# Reading the binding surface of a glyoxylase-like hydrolase

A tryptophan on one of the target's strands gave this site its character, offering both a broad ring to pack against and an NH for hydrogen bonding. Leucines and isoleucines lay nearby, with an acidic loop and a glycine-rich loop completing the surface. The target was a glyoxylase-like metal-dependent hydrolase (beta-lactamase superfamily II) from Burkholderiaceae, and the binder was a 63-residue, three-helix miniprotein.

Target sequence: MRDWDETRLTFRATGQTCERFDFTGTMTAGTRLRLGALDWQVLGAPGHDPHSLMLYCADERILISADALWENGFGVIFPELEGESGFAEEQAVLEAIAKLDVRVVIPGHGAPFTNVEQALERAFSRVAWLRADPTRNAKNALKVLIVFKLLEVRVMTFDALVRMVDSAEVMRAAAAMLAPGGAWPALLKGIVEELAAKNGPLEVEGERIFARDSKPLAQKENRST

Starting binder: SFKELEEFFKKRSKERLEKLYSSLGMAAAYIAREYGGSPSAQKLIQQIDNIMEAIEKVLKEKS

This is the structural model for those sequences.
């Protein structure tokens, strides 16, 4: 199994990769890629995680933003759950995107979108909202990770969920931020109830939690984009 | 939305759409080669594939 260092070294070993990032002050030129008839720029996008990247094609005004910008928000800011800076980095990425000439964004989540200025406005507001109370990022992280787990396993008991949160470092860190006194079962019950609300992604029956529409049979995800 | 994106693609010439389609495919391959195995990379590759499908649909509608 390769770690992320091997992935970056493999990228460097091809000799045609991003030579360096500068996250402070002036952004430096990243790797330029000629992909068929179009040129793309590799841009750093720390925030969601320190090694996130974006691809920008100026000729077509397309940004492949990954998790740095969605139509509504952006990915969980994981460094902040571990006591590291992430919100300022996401703010800086959004500022960099705002200076690009972008007509279409291809995000890592949700449908592609063209209303870039409004998406940026919502994202800036979200960064400010998260910075004002970092437990908001922690709650979002727990919600996202619980939903992802239920989509994987389709059903689990509430007790199994509590054990998973206690054993997974990122989830435990988020829970500790939200309930530092250790009332995690009560916290998690509240979160599950929110996720099981009308039109939410989960359902609850007794002590079991289900991904919605999973009770009779395993089914393909049926989500609007 | 993908439907809104299809409307943007319909305004482009067939030649420009073909160049974009090919370039996006190469971008997905680049991401797979350099970051393959990463869950975030797989999500992004799938999104690029979805965009390429939208371009294919528009290309079929152009004669």
């Amino acid at each position: 199994m390769r770690d992320w260092d091997e992935t970056r070294l493999t990228f460097r070993a091809t000799g045609q990769t991003c030579e360096r990032f500068d996250f402070t002050g002036t952004m430096t030129a990243g790797t330029r890629l000629r992909l068929g008839a179009l040129d793309w720029q590799v841009l750093g996008a720390p925030g969601h995680d320190p090694h996130s990247l974006m691809l920008y094609c100026a000729d077509e005004r397309i940004l492949i933003s990954a998790d740095a910008l969605w139509e509504n928000g952006f990915g969980v800011i994981f460094p902040e759950l571990e006591g590291e800076s992430g919100f300022a980095e996401e703010q800086a990425v959004l500022e960099a995107i705002a200076k690009l000439d972008v007509r279409v964004v291809i995000p890592g989540h949700g449908a592609p979108f063209t209303n870039v200025e409004q998406a940026l406005e919502r994202a800036f507001s979200r960064v400010a909202w998260l910075r004002a109370d970092p437990t908001r990022n922690a709650k979002n992280a727990l919600k996202v990770l619980i939903v992802f787990k239920l989509l994987e396993v389709r059903v689990m008991t509430f007790d199994a969920l509590v054990r998973m949160v206690d054993s997974a470092e990122v989830m435990r860190a988020a829970a500790a931020m939200l309930a530092p006194g250790g009332a995690w079962p009560a916290l998690l019950k509240g979160i599950v109830e929110e996720l099981a609300a009308k039109n939410g992604p989960l359902e609850v029956e007794g002590e079991r939690i289900f991904a919605r529409d999973s009770k009779p049979l395993a089914q393909k995800e049926n989500r609007s984009t | 939305s993908f439907k809104e994106l299809e409307e943007f693609f319909k305004k482009r010439s067939k030649e420009r759409l073909e160049k974009l389609y090919s370039s996006l495919g190469m971008a997905a391959a680049y991401i797979a080669r350099e970051y393959g195995g990463s869950p975030s990379a797989q999500k992004l590759i799938q999104q690029i594939d979805n965009i390429m499908e939208a371009i294919e649909k528009v290309l079929k509608e152009k004669s």

Every structure and binding effect described here was computed, and none was measured. Each mutant made a single change to the current lead, meaning the best design up to that point, and was compared with it.

## The strand face and its neighbors

The first mutant was Leu24→Phe, in binder helix 2, where the leucine had packed against target Trp40. Predicted binding became much weaker. The phenylalanine still met Trp40, but the binder shifted, and its Leu20 traded target Ile62 for Leu38. The rigid ring probably could not fit the leucine's space without disturbing its neighbors.

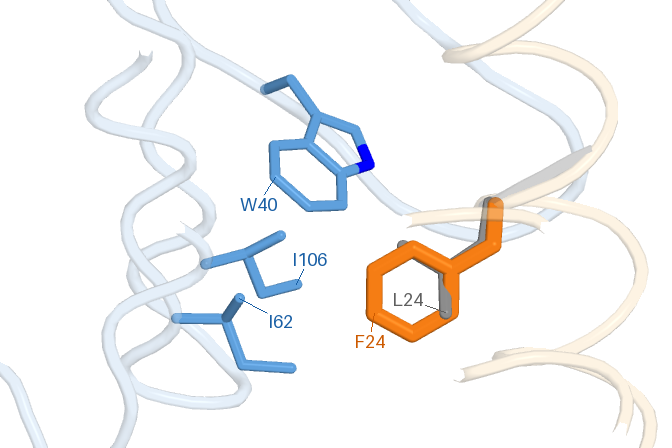
Leu24→Phe beside target Trp40, Ile62 and Ile106, with the old side chain gray, the new one orange and target residues blue. Each close-up shows one of several predicted models, with close polar atoms joined by dashes; the description keeps to bonds found in a majority of the models.

In binder helix 3, Leu44→Tyr replaced a side chain that rested on target Ile64 and Ala66. This weakened predicted binding. The binder moved, and the tyrosine kept Ala66 but lost Ile64, suggesting that a branched aliphatic group suited this patch better than a long, flat ring.

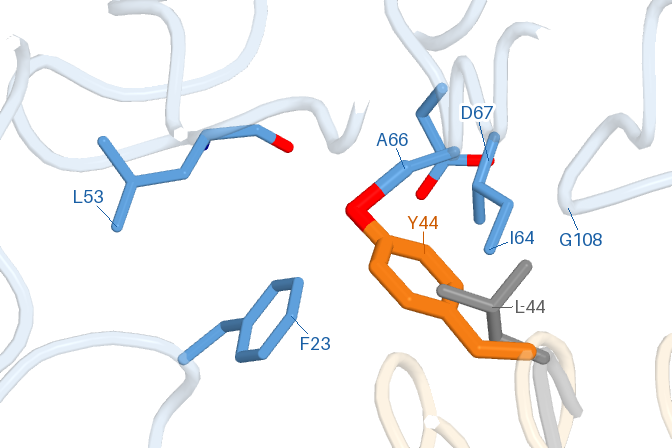
Leu44→Tyr among target Phe23, Leu53, Ile64, Ala66, Asp67 and Gly108.

Ser23→Trp altered a well-connected residue in helix 2. The binder's serine had hydrogen-bonded to target Trp40 and the backbone of Leu35, while touching Leu38. The mutant was predicted to bind far more weakly, and its placement on the target could not be modelled reliably. Tryptophan likely had too little room here, and it could not reproduce the hydroxyl's short-range bonds.

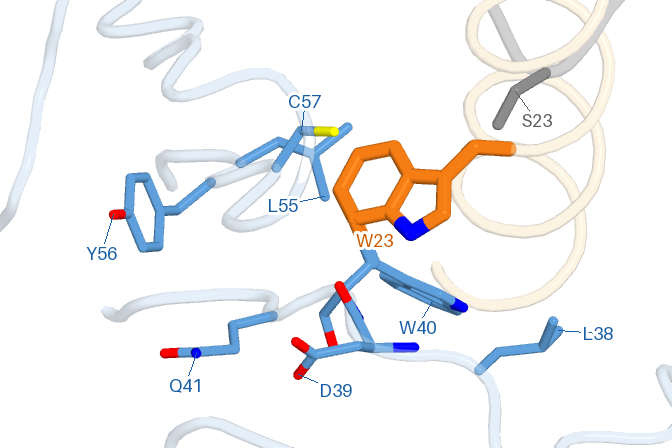
Ser23→Trp with target Leu38, Trp40, Leu55 and neighboring residues.

## The acidic loop and the binder's N-terminus

Arg16→Glu reversed the charge of a helix 2 residue that lay against target Glu60 and formed a salt bridge with it. Predicted binding fell sharply. Two negative charges now sat close together, and the binder shifted, giving up several helix 1 contacts with target Val104 and Pro112 while making others. Replacing attraction with repulsion was the likely cause.

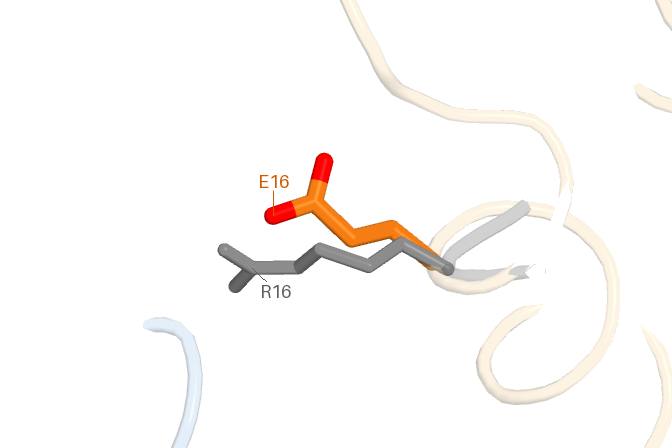
Arg16→Glu, with no target residue near enough to be drawn.

Phe2→Tyr added a hydroxyl to the helix 1 ring that covered target Ala111 and Pro112. Predicted binding was essentially unchanged, so the starting design remained the current lead. The tyrosine retained only Pro112, while a shift brought hydrogen bonds from binder Arg16 to the target Asp59 backbone and from binder Ser40 to target Asp67. This end of the helix appeared able to accommodate some polarity.

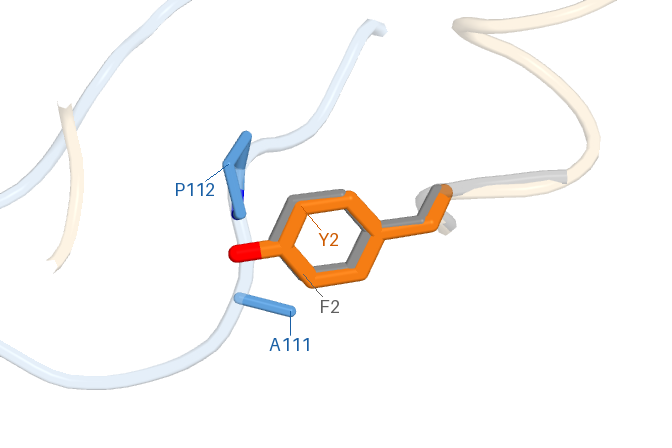
Phe2→Tyr next to target Ala111 and Pro112.

## Trp40 and the glycine-rich loop

Leu24→Asn put a polar side chain of similar size in place of the binder leucine that touched target Trp40. The result was much weaker predicted binding, with no trustworthy model of the bound arrangement. An amide would probably pay a price for shedding water against this nonpolar surface. Together with the phenylalanine mutant, this suggested that position 24 needed both leucine's shape and its hydrophobicity.

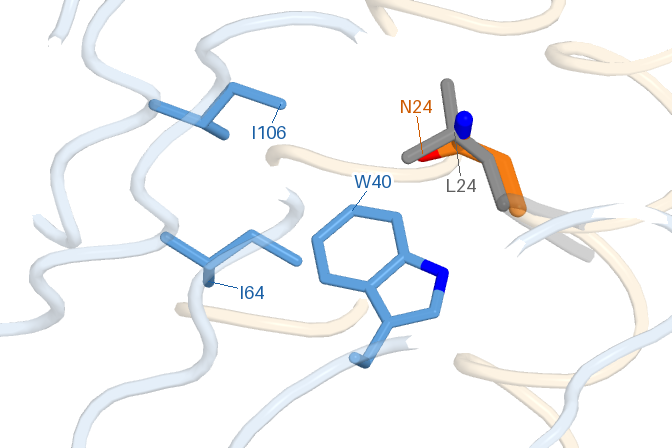
Leu24→Asn laid onto the earlier design's pose, near target Trp40, Ile64 and Ile106.

Gln47→Ser shortened a helix 3 residue that hydrogen-bonded to the backbone of target Gly110. Predicted binding weakened greatly. The serine only grazed target Ile106, Pro107, Gly110 and Pro112, and the shifted binder also lost the backbone hydrogen bond between its Ser1 and target Pro112. A small hydroxyl apparently could not reach the loop as an amide did.

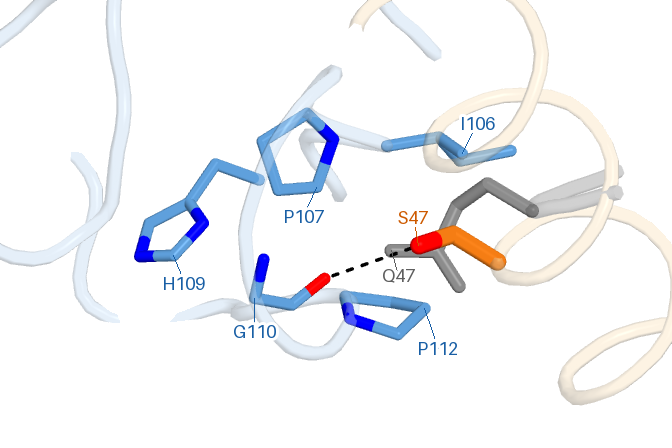
Gln47→Ser facing target Ile106, Pro107, His109, Gly110 and Pro112.

## The far end of helix 2

Tyr35→Met changed a binder residue that made only glancing contact with target Leu53. Predicted binding grew stronger, and this mutant became the current lead. The methionine packed against Leu53, and the binder settled so that its Tyr30 reached target Leu55 and its Ser40 hydrogen-bonded to target Asp67. A flexible nonpolar chain may have fitted where the stiff ring could not, although the benefit could also have come through the repositioning.

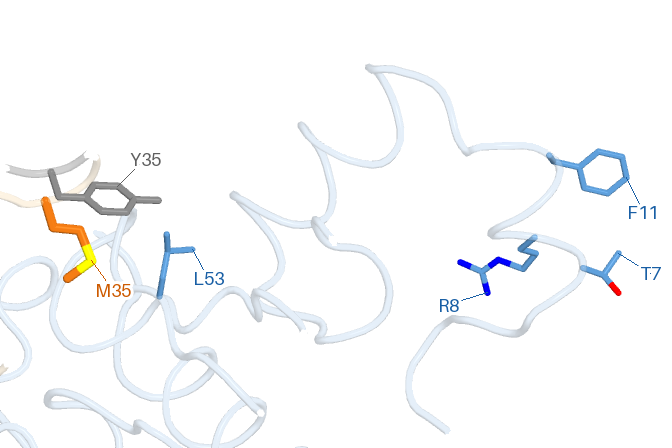
Tyr35→Met near target Thr7, Arg8, Phe11 and Leu53.

With Met35 carried forward, Met26→Lys introduced a charge where the binder lay over target Leu35 and Gly36. It made no real difference to predicted binding and was not kept. The lysine touched the same residues, presumably using its hydrocarbon stem while leaving the charged tip in water.

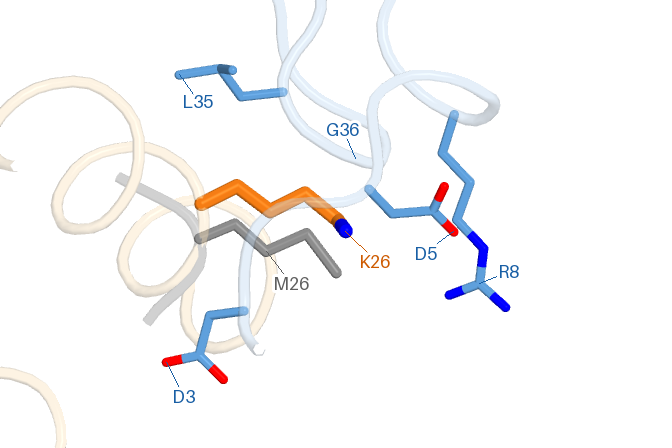
Met26→Lys with target Asp3, Asp5, Arg8, Leu35 and Gly36.

Tyr30→Phe removed the hydroxyl from a binder ring resting on target Leu33 and Leu55. Predicted binding held about level, and the tyrosine stayed. Phenylalanine preserved both contacts and added target Met27, so the ring seemed to do the useful work, with little help from the hydroxyl.

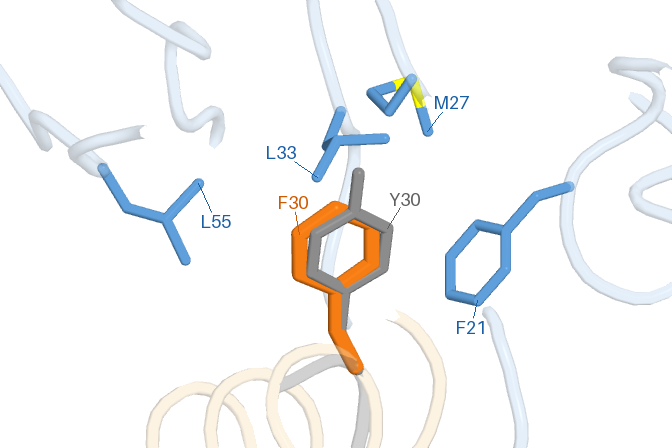
Tyr30→Phe among target Phe21, Met27, Leu33 and Leu55.

## The backbone around Gly110

Gln47→Asn trimmed the binder's side chain by one methylene. In the current lead, the glutamine packed on target Ile106 and Pro112 and hydrogen-bonded to the backbones of Pro107 and Gly110. The change gave stronger predicted binding and joined Met35 in the current lead.

The asparagine kept those hydrogen bonds and the Pro112 contact, though it no longer packed on Ile106. The binder also shifted, gaining a hydrogen bond from its Glu4 to target Thr114, among other contacts, and losing some, including that of its Ser1 with target Pro112. Unlike serine, asparagine retained the amide, and its shorter chain may have held that group in place with less flexibility to give up.

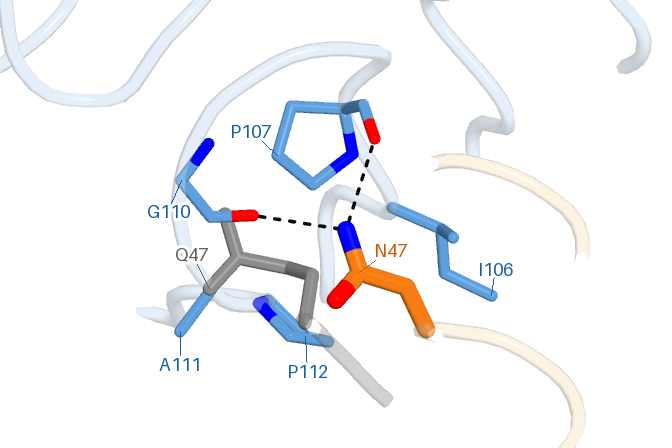
Gln47→Asn beside target Ile106, Pro107, Gly110, Ala111 and Pro112.

## Around Glu60

Arg16→Val substituted a small, neutral residue for the binder arginine, which now hydrogen-bonded to the target Asp59 backbone as well as packing and pairing with Glu60. Predicted binding was weaker. The valine hardly reached Glu60, and the binder moved, pulling its Ile31 off target Ile64. Since even an uncharged replacement was costly, the arginine's charge and reach probably contributed in their own right.

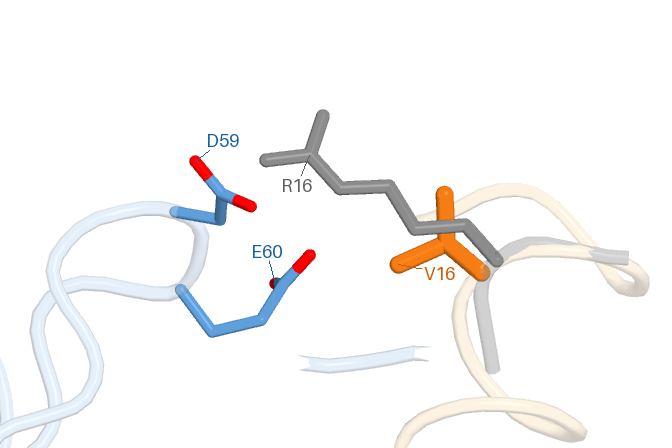
Arg16→Val opposite target Asp59 and Glu60.

One turn along helix 2, Leu20→Trp enlarged a residue nestled among target Leu38, Glu60 and Ile62. A large drop in predicted binding followed. The tryptophan hydrogen-bonded to Glu60 and packed on Glu60, Ile62 and Val104, but left Leu38. As the binder shifted, its Arg12 lost a salt bridge with target Glu60, its Arg16 lost the bond to target Asp59, and its Glu4 lost the bond to target Thr114. The bulky ring seemed to make its own contacts at the expense of the surrounding polar network.

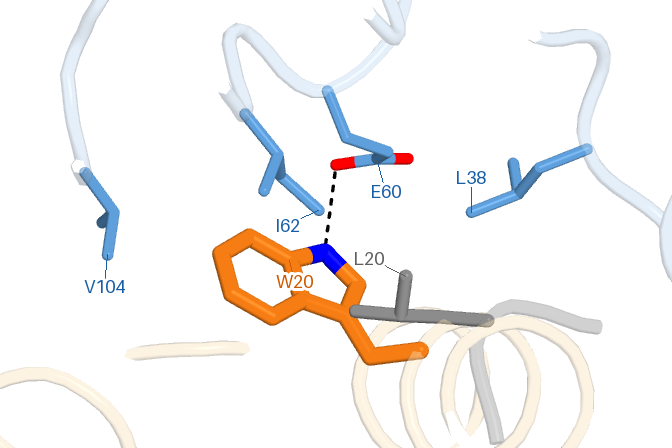
Leu20→Trp among target Leu38, Glu60, Ile62 and Val104.

## The margins of helix 2

Glu34→Asp shortened a binder side chain that had no consistent contact with the target. Predicted binding stayed much the same, and the change was set aside. The aspartate touched target Met27, while binder Ala29 met target Phe23 and binder Arg33 hydrogen-bonded to the target Gly25 backbone. These peripheral additions apparently contributed little.

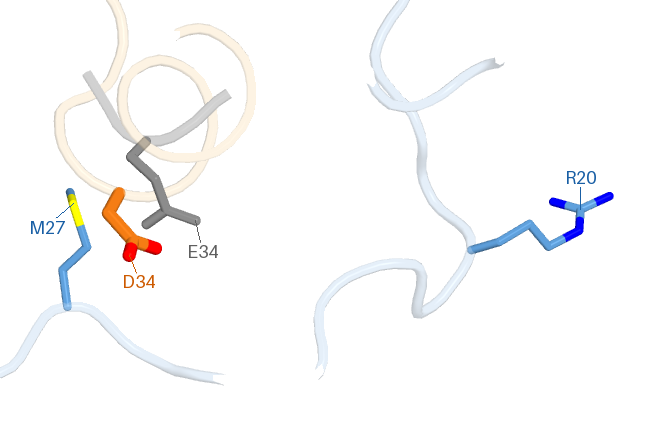
Glu34→Asp near target Arg20 and Met27.

Gly25→Pro placed a rigid residue within binder helix 2, at another position lacking a regular target partner. Predicted binding was neither stronger nor weaker to any clear degree, so the glycine remained. The proline found no partner either, and the binder shifted, exchanging some contacts around target Glu60 and adding others at Leu38 and Val104. Proline often disrupts helices, and the contacts did not explain why it was tolerated here.

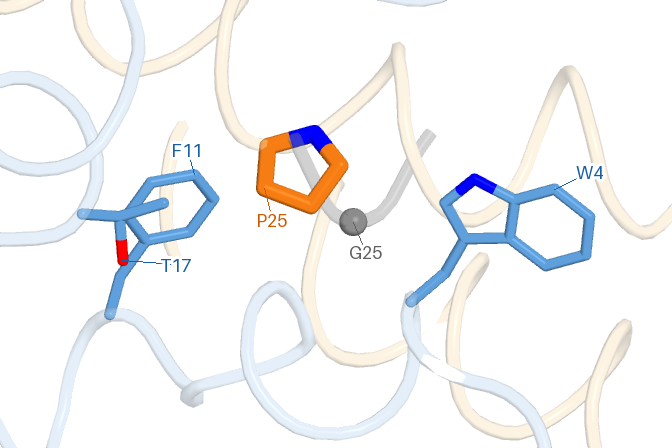
Gly25→Pro with target Trp4, Phe11 and Thr17.

## Helix 1 against Pro112

Phe2→Leu removed the binder ring that sat on target Pro112. The effect on predicted binding was negligible, and the change was not adopted. Leucine made no lasting contact with the target. Taken with the tyrosine mutant, this implied that packing at position 2 was dispensable.

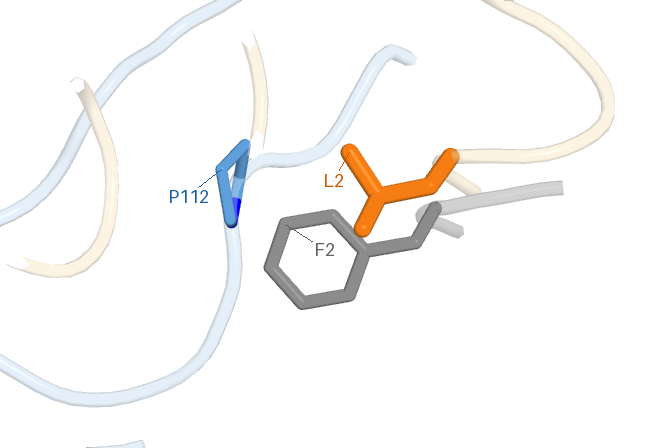
Phe2→Leu beside target Pro112.

Leu5→Met lengthened the helix 1 side chain that touched target Val104. Predicted binding was comparable to that of the current lead, which kept its leucine. Methionine contacted both Val104 and Pro112, and the shift moved binder Arg12 away from the like charge of target Arg103. Both looked helpful, yet neither registered, suggesting that either nonpolar chain served adequately.

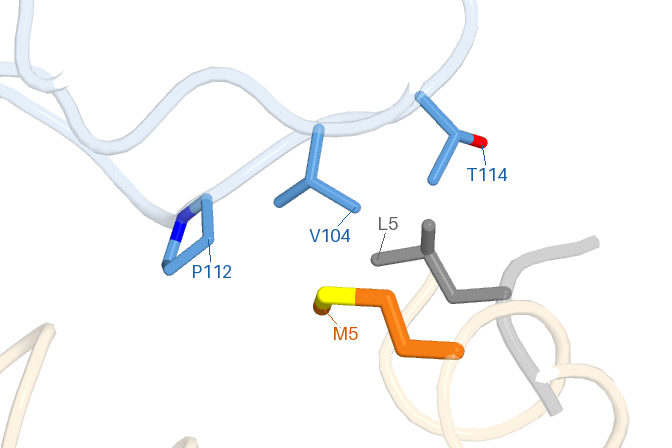
Leu5→Met with target Val104, Pro112 and Thr114.

## The whole interface

The best design overall combined Tyr35→Met and Gln47→Asn, and its predicted binding was much stronger than that of the starting binder.

Final binder: SFKELEEFFKKRSKERLEKLYSSLGMAAAYIAREMGGSPSAQKLIQNIDNIMEAIEKVLKEKS

Its interface was modelled with confidence. Helix 2 ran from the target's acidic loop across the strands around Trp40, helix 3 covered Ile64, Ile106 and the glycine-rich loop, and helix 1 lay along Arg103, Val104, Pro112 and Thr114. The packing of binder Met35 on target Leu53 was not among the contacts in this final model, which left the source of its benefit uncertain.

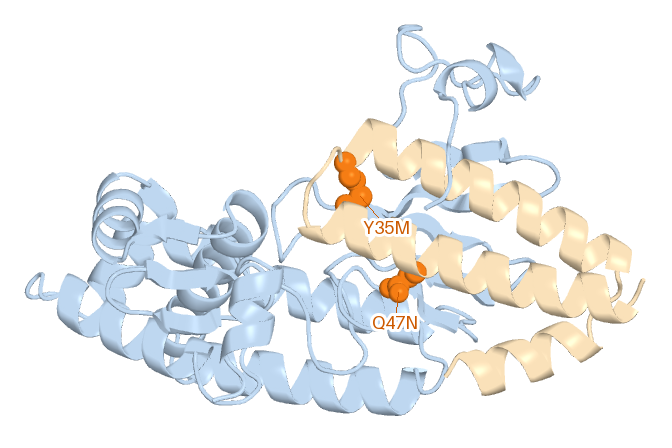
The final complex, with the target pale blue, the binder pale orange and the side chains that differ from the start as orange spheres.

For this target, the predictions favored leucine-sized hydrophobic side chains at binder positions 20, 24 and 44, facing target Ile62, Trp40 and Ile64 respectively. They also favored well-placed polar groups: a small hydroxyl at position 23 for target Trp40 and the Leu35 backbone, arginine at position 16 for target Glu60, and an amide at position 47, preferably asparagine, for the target Pro107 and Gly110 backbones. At binder position 35, flexible methionine was preferred to tyrosine.

Binder positions 2, 5, 25, 26, 30 and 34 tolerated the replacements tried, and extra contacts there brought no clear predicted gain. The changes to avoid, on these predictions, were bulky aromatics at positions 20, 23, 24 and 44, a polar amide at 24, loss or reversal of the positive charge at 16, and a side chain at 47 too short to reach the target's backbone.